Side-chain substitutions in a minibinder directed at a DUF3168 domain-containing protein

The site considered here, on a DUF3168 domain-containing protein, poses a problem of mixed chemistry. Its β-strands and adjoining loops expose aliphatic side chains among arginines and carboxylates, so a binder must cover nonpolar surface without stranding charged groups away from water. The binder is a helical minibinder of 74 residues. All structures and binding outcomes below come from computation, and none has been measured.

Target sequence: MTTATTTVIAELARRVGVPVSSRMPGTPKPQAFIIVSRIGGGMEDWAIRGPRFLVECYAHTELDAEALAETVYEAWVRMRSGQIQSTTIDTLTRYDDPDPKLCRFQFTGGVRLLAH

Starting binder sequence: MLELVKELLEAIKQRDLRASEIAAKKLMEELYKRGYWNERRILQHVIDAYVKNGDIKEDRDDLIFVAKEIAKLS

The predicted pose of the binder on its target:
């Protein structure tokens, strides 16, 4: 059995050229990477599951993070498979965080998955 | 940690952005102390969006979802 998060990570990873995971990578971190985190959506939808995710795109420079995020954003919009029927997406935003040494852009979005 | 989640959920029910932010920060500190660093990062995102956008339903629903997932860690 594959979780909604695992399904999304696998499909996104197929479409982008950087590591995709559900947790912050350990040290040393990749030059660029993506974290997909479940933030909502109901297992209560009996016909269609509609999970929602936070997608964070990290890189060492702001320009690289923005470029990665634009690539990932476009991949998300077009992402379809046997399980993934459609996607929704909110606005891509730069994440202003003074603590991390990495640059980050992020968006939230949903996926419509076939009910099991 | 369950008490902190209940505090956050009550603040959200009251639509009180400041109380929600305060409760979320307390919960983030507890998550950090317990080593749930990814969950802390996720909570920070959803509370920041909720506060920034001014109590819109989509952000409120996400924040509630995350809070309930954190409760399961107890």
């Amino acid at each position: 059995m594959t979780t909604a998060t695992t399904t999304v990570i696998a499909e996104l990873a197929r479409r982008v050229g950087v590591p995709v995971s559900s947790r912050m990578p350990g040290t040393p971190k990749p030059q660029a990477f993506i974290i997909v985190s479940r933030i909502g959506g109901g297992m209560e939808d009996w016909a269609i599951r509609g999970p929602r995710f936070l997608v964070e795109c990290y890189a060492h420079t702001e320009l690289d993070a923005e470029a990665l995020a634009e690539t990932v954003y476009e991949a998300w919009v077009r992402m379809r498979s046997g399980q993934i029927q459609s996607t929704t997406i909110d606005t891509l935003t730069r994440y202003d965080d003074p603590d991390p040494k990495l640059c980050r852009f992020q968006f939230t979005g949903g996926v419509r998955l076939l009910a099991h | 940690m369950l008490e902190l989640v209940k505090e956050l959920l009550e603040a959200i029910k009251q639509r009180d952005l400041r109380a929600s932010e305060i409760a979320a920060k307390k919960l983030m500190e507890e998550l950090y102390k317990r080593g749930y660093w990814n969950e802390r990062r996720i909570l920070q995102h959803v509370i920041d969006a909720y506060v920034k956008n001014g109590d819109i339903k989509e952000d409120r629903d996400d924040l509630i979802f995350v809070a309930k997932e954190i409760a399961k860690l107890s």

The binder presents its third helix (including positions 38 to 48) and its fourth (including positions 58 to 72) to the site. Substitutions always refer to the binder. Each round modifies the best design so far, termed the incumbent, and is compared with it.

(1) The first variant is Glu39Gln/Val46Ile/Asp62Val/Phe65Tyr. In the starting design, binder Glu39 forms a salt bridge with target Arg23, and binder Asp62 forms one with target Arg52. Val46 and Asp62 both rest against target Ile39, while Phe65 covers the target strand from Arg38 to Gly40. When binding is assessed, the variant is predicted to bind far less strongly than the incumbent. No reliable complex emerges. Removing the carboxylate partners of both arginines is a plausible cause, although the substitutions cannot be separated.

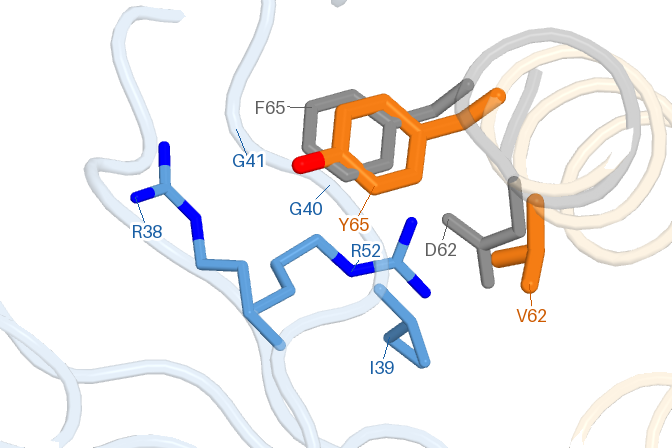
Phe65Tyr and Asp62Val near target Arg38 to Gly41 and Arg52, with old side chains in gray, new ones in orange and target residues in blue. Only one of the repeated predictions is pictured each time, with dashes for its possible hydrogen bonds; some don't hold up in repeat predictions, and the text doesn't count them.

(2) Asn38Asp/Glu39Lys/Asp62Gln/Phe65Leu revisits three of these positions and adds binder Asn38, which lies against target Arg23 and hydrogen-bonds to the backbone of target Met24. Introduced together, the substitutions are predicted to impair binding severely, and the binder has no dependable placement. Lys39 would bring positive charge toward target Arg23, Gln62 cannot form a salt bridge, and Leu65 lacks a ring. Any of these might contribute.

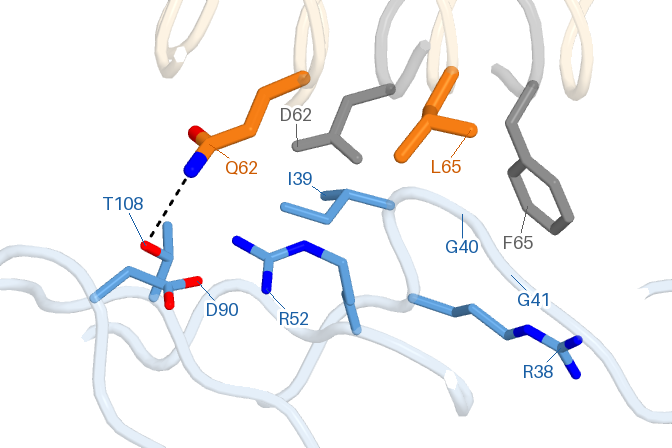
Phe65Leu and Asp62Gln with target Arg38 to Gly41, Arg52, Asp90 and Thr108.

(3) Asn38Asp is next made alone, changing the amide beside target Arg23 and Met24 to a carboxylate. Overall, the variant is predicted to bind the target more strongly, and it becomes the incumbent. Asp38 preserves the packing and the backbone hydrogen bond and adds a salt bridge to target Arg23, while binder Arg41 loses its contact with target Ile35. The gain probably comes from supplying a complementary charge with almost no change in shape.

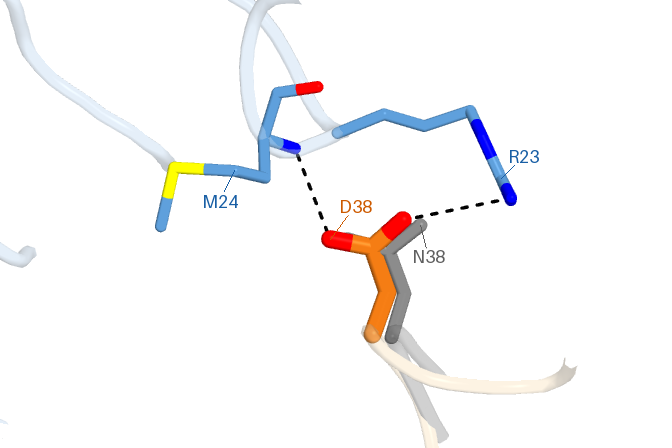
Asn38Asp beside target Arg23 and Met24.

(4) Asp38Gln/Arg41Gln/Ile42Ala/Asp48Ala alters the third helix. In the incumbent, Asp38 pairs with target Arg23, and Arg41 pairs with target Glu56 despite the nearby positive charge of target Arg104. Ile42 contacts target Ser37, and Asp48 hydrogen-bonds to target Tyr95. According to the model, this set probably impairs recognition greatly. The complex is too uncertain to yield contacts, perhaps because charge pairing, packing and hydrogen bonding are all reduced at once.

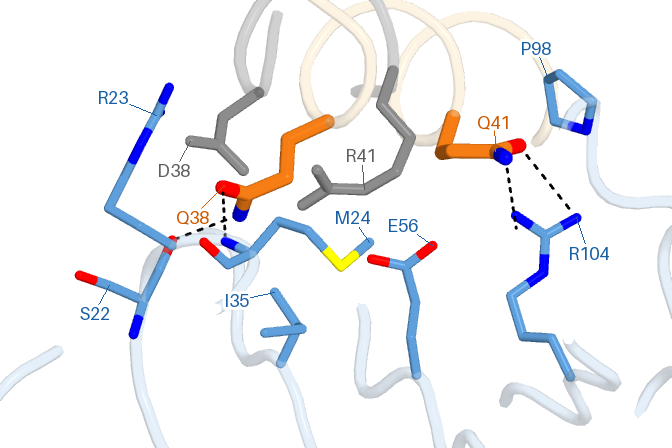
Arg41Gln and Asp38Gln with target Arg23, Met24, Ile35, Glu56 and Arg104.

(5) Asp38Glu/Ile42Phe/Val46Ala/Val66Asp lengthens the acid at target Arg23, enlarges the residue at target Ser37, and replaces the valines that lean on target Ile39. In the prediction, the mutant looks like a large step backward, with no credible binding geometry. Exchanging the valines for a smaller and a charged side chain may leave that isoleucine poorly covered, and Phe42 may crowd the strand.

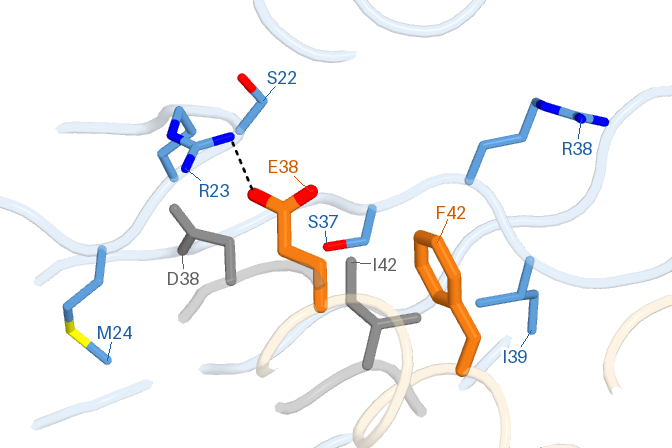
Ile42Phe and Asp38Glu near target Ser22 to Met24 and Ser37 to Ile39.

(6) Asp38Val/Ile42Leu/Gln44Trp/Val46Ile changes the binder residues facing target Arg23, Ser37, Tyr95 and Ile39, respectively; of these, Gln44 only grazes its partner. Predicted binding after these substitutions is much weaker, and the binder's position is unresolved. Valine cannot reproduce the salt bridge or side-chain hydrogen bonding of Asp38, and the added hydrophobic bulk elsewhere apparently does not compensate.

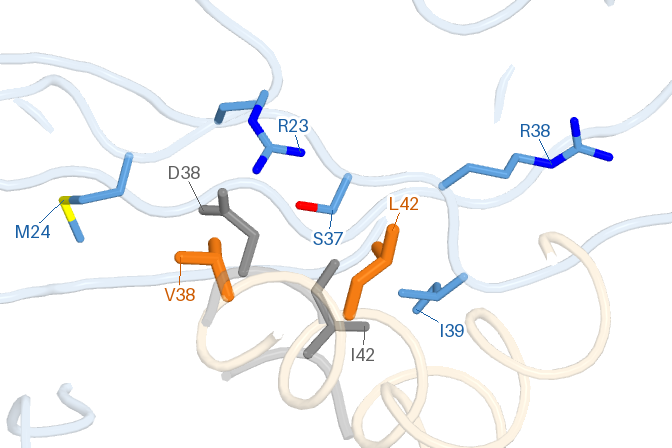
Asp38Val and Ile42Leu, superposed on the earlier design's pose, with target Arg23, Met24 and Ser37 to Ile39.

(7) Arg41Gly/Phe65Asn replaces the binder's partner for target Glu56 and its ring over target Arg38 to Gly40. On assessment, the variant is expected to bind far less strongly than the incumbent. It adopts no convincing pose. Glycine removes the charge and tends to destabilize helices, while asparagine offers little surface for packing, so either change could be responsible.

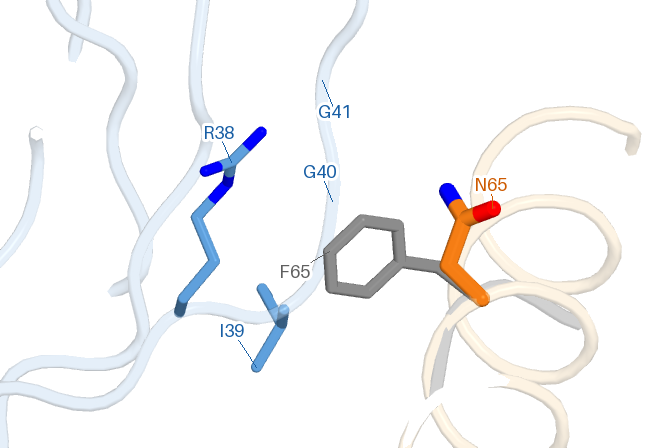
Phe65Asn, superposed on the earlier design's pose, beside target Arg38 to Gly41.

(8) Phe65Leu is tested singly, placing an aliphatic side chain where the ring meets target Arg38, Ile39 and Gly40. In this binder, the substitution is predicted to impair binding sharply, leaving no well-defined complex. Hydrophobicity alone therefore seems insufficient here. A glycine leaves the strand backbone exposed, and a flat ring probably covers it better than branched leucine does. This substitution may also have contributed to the result of round 2.

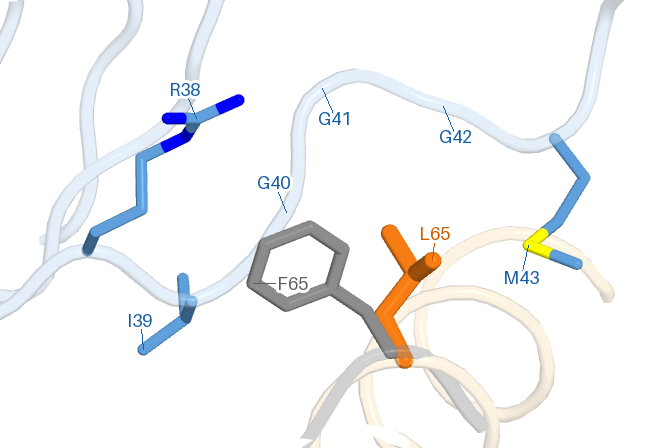
Phe65Leu alongside the target segment from Arg38 to Met43.

(9) Asp38Arg/His45Ile/Asp48Met/Phe65Asn involves the binder's contacts with target Arg23, Tyr95 and the strand around Gly40. It also replaces His45, which sits on target Leu54 and hydrogen-bonds to target Gln106. Taken as a whole, the variant is computed to bind much more weakly. No trustworthy interface is obtained. Arg38 in the binder would confront target Arg23 with like charge, and the ring at position 65 is again missing, so little can be inferred about positions 45 and 48.

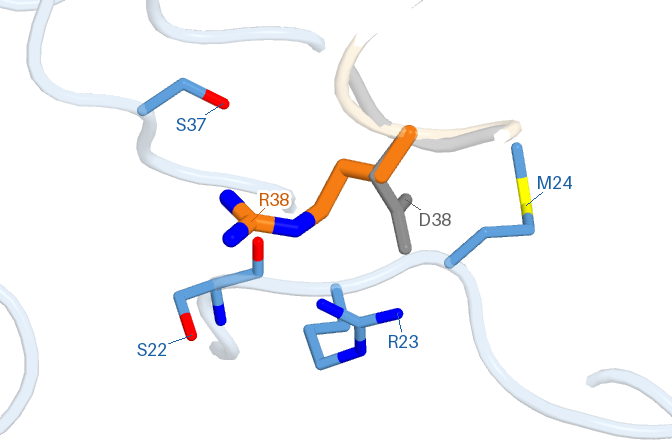
Asp38Arg, superposed on the earlier design's pose, with target Ser22 to Met24 and Ser37.

(10) Phe65Tyr adds a hydroxyl to the ring lying on target Arg38 to Gly40. The model indicates that this probably leaves recognition about as it was, and the incumbent is retained. Tyr65 covers the same target residues as phenylalanine. Set against the leucine result, this suggests that the aromatic ring is what matters, and that the loss in round 1 involved the other substitutions.

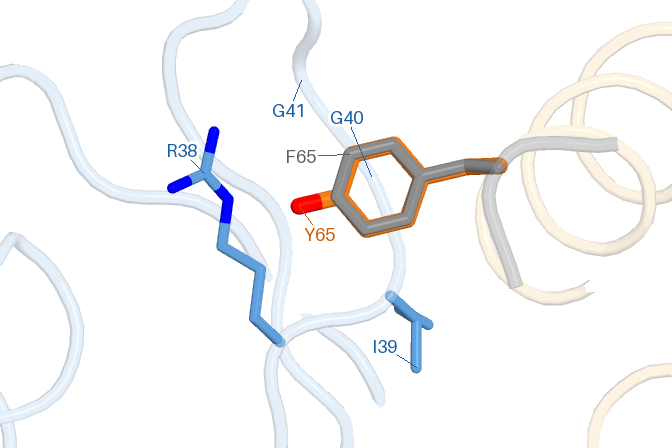
Phe65Tyr against target Arg38 to Gly41.

(11) Asp38Asn/Arg41His restores the original amide at target Arg23 and replaces the arginine paired with target Glu56. As modelled, the mutant appears to be a major setback, and it cannot be placed with confidence. Because the starting design docks with Asn38 and differs from this variant only at position 41, suspicion falls on Arg41His. Histidine is shorter and mostly neutral, and it probably cannot sustain the salt bridge.

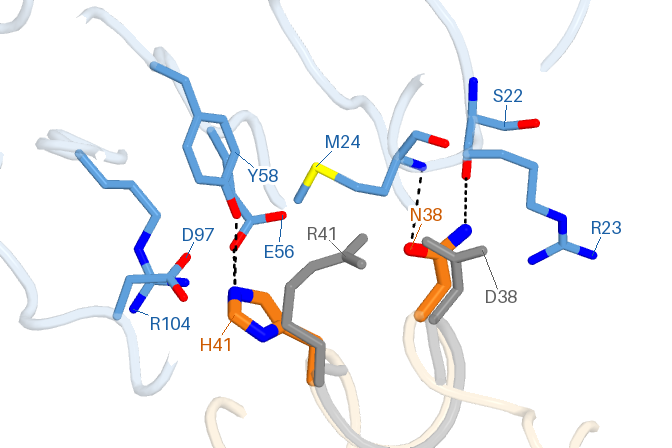
Arg41His and Asp38Asn with target Arg23, Met24, Glu56, Tyr58 and Arg104.

(12) Ile42Val/Glu58Arg/Ile64Val/Phe65Tyr combines changes at target Ser37 and at target Arg38 to Gly40 with changes at binder Glu58 and Ile64, neither of which makes a persistent target contact. Binding is predicted to be stronger, and all four substitutions pass into the new incumbent. Arg58 forms a salt bridge with target Asp90 and lies against target Arg52, despite their like charges. Val42 only brushes target Ser37 and Ile39, Val64 makes no lasting contact, and Tyr65 packs as before. The new ion pair is the most evident explanation, but Glu58Arg is not tested alone.

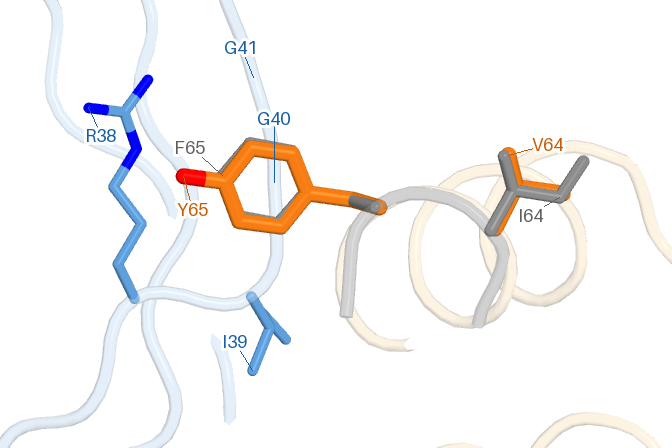
Phe65Tyr and Ile64Val, shown with target Arg38 to Gly41.

(13) His45Phe/Asp62Glu replaces the imidazole at target Leu54 and Gln106 and lengthens the acid at target Ile39 and Arg52. Evaluated against the target, the variant is predicted to bind more strongly than the incumbent, which it replaces. Phe45 gives up the hydrogen bond but packs across target Leu54, Gln106 and Thr108. Glu62 keeps the contacts that aspartate made. Broader nonpolar coverage of the strands may explain the gain, although a contribution from the longer acid cannot be excluded.

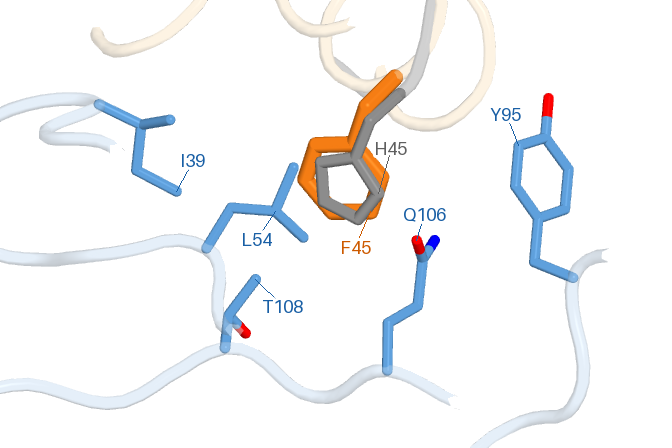
His45Phe among target Ile39, Leu54, Tyr95, Gln106 and Thr108.

(14) Glu39Tyr/Arg41Tyr/Gln44Val/Arg58Trp changes the binder residues paired with target Arg23, Glu56 and Asp90, together with the glutamine that skims target Tyr95. Placed in the incumbent, these substitutions are expected to impair binding severely. The modelled complex is unreliable. Aromatic rings can stack against arginines, but here they seemingly cannot make up for the salt bridges removed.

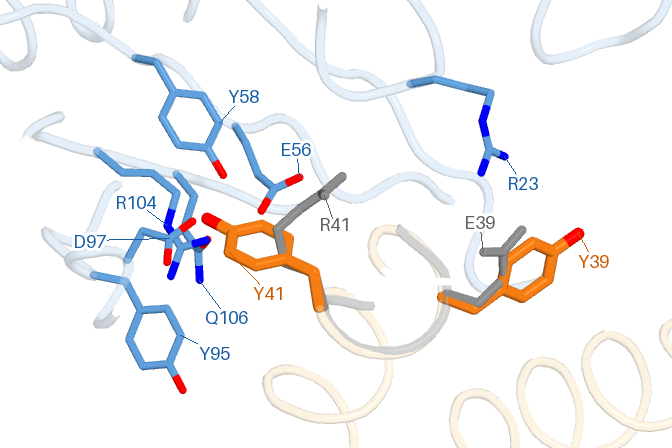
Arg41Tyr and Glu39Tyr, superposed on the earlier design's pose, with target Arg23, Glu56, Tyr58 and Arg104.

(15) Glu39Trp/Arg41Asn/Phe45His/Glu62Trp replaces the partners of target Arg23, Glu56 and Arg52 and returns histidine to the position over target Leu54. In sum, the variant is predicted to bind far more weakly, without a settled orientation. Earlier incumbents accommodate His45, so the lost charges and the bulky tryptophans are likelier causes.

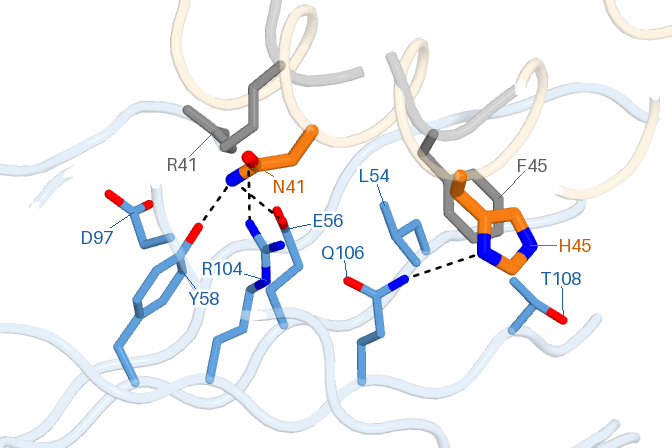
Arg41Asn and Phe45His with target Leu54, Glu56, Arg104, Gln106 and Thr108.

(16) Asp48His/Arg58Ile/Glu62Asp/Lys72Glu alters the hydrogen-bond partner of target Tyr95, the arginine at target Asp90 and Arg52, the acid at target Arg52 and Ile39, and a lysine with no steady contact. By the model's estimate, the set probably impairs recognition, though less drastically than the other losses, and it is not adopted. His48 packs against target Tyr95 without the hydrogen bond. Ile58 loses the salt bridge and only skims target Ile39 and Arg52. Asp62 still pairs with target Arg52 but no longer packs on target Ile39, and Glu72 makes no regular contact. The decline fits a useful role for binder Arg58 without isolating it.

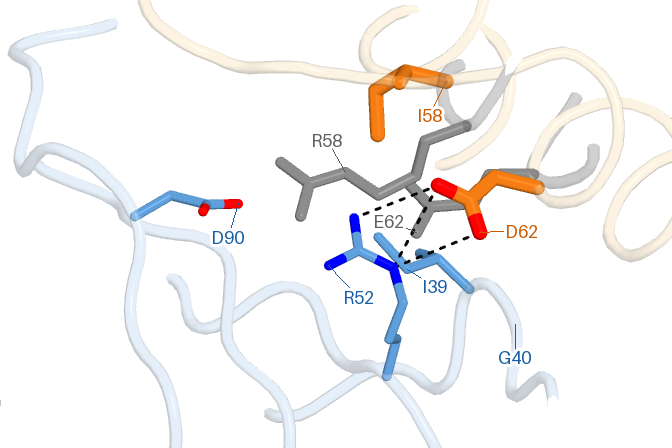
Glu62Asp and Arg58Ile with target Ile39, Gly40, Arg52 and Asp90.

The best design overall is that of round 13, which carries Asn38Asp/Ile42Val/His45Phe/Glu58Arg/Asp62Glu/Ile64Val/Phe65Tyr. It is predicted to bind far more strongly than the starting design, and its interface is modelled with confidence.

Final binder sequence: MLELVKELLEAIKQRDLRASEIAAKKLMEELYKRGYWDERRVLQFVIDAYVKNGDIKRDRDELVYVAKEIAKLS

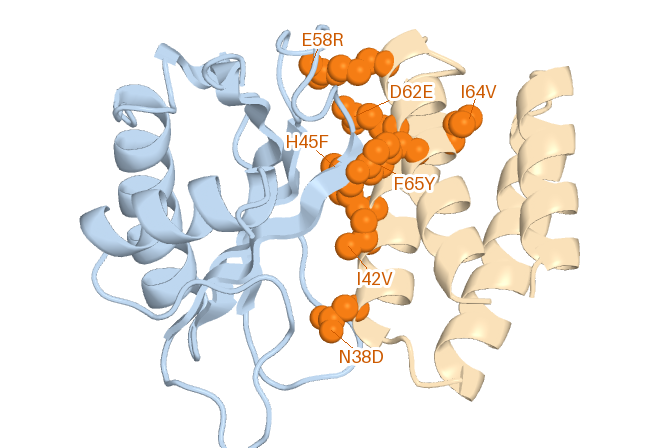
The final complex, with the target in pale blue, the binder in pale orange and the side chains that differ from the start as orange spheres.

For this target, the predictions favor nonpolar packing on the strands, surrounded by matched charges. Binder position 65 calls for an aromatic ring, phenylalanine or tyrosine, over target Arg38 to Gly40. The preferred design also places Phe45 on target Leu54, Gln106 and Thr108, and keeps Val46 and Val66 against target Ile39. Its acids Asp38 and Glu39 engage target Arg23, Glu62 engages target Arg52, and Asp48 hydrogen-bonds to target Tyr95. Its arginines at 41 and 58 pair with target Glu56 and Asp90, respectively.

The evidence is most direct for Asp38, the ring at 65 and Arg41; the other preferences rest on modelled contacts and combined substitutions. The predictions argue against leucine at 65, against replacing Arg41, and against variants that neutralize or reverse the acids facing the target's arginines or trade salt bridges for hydrophobic bulk.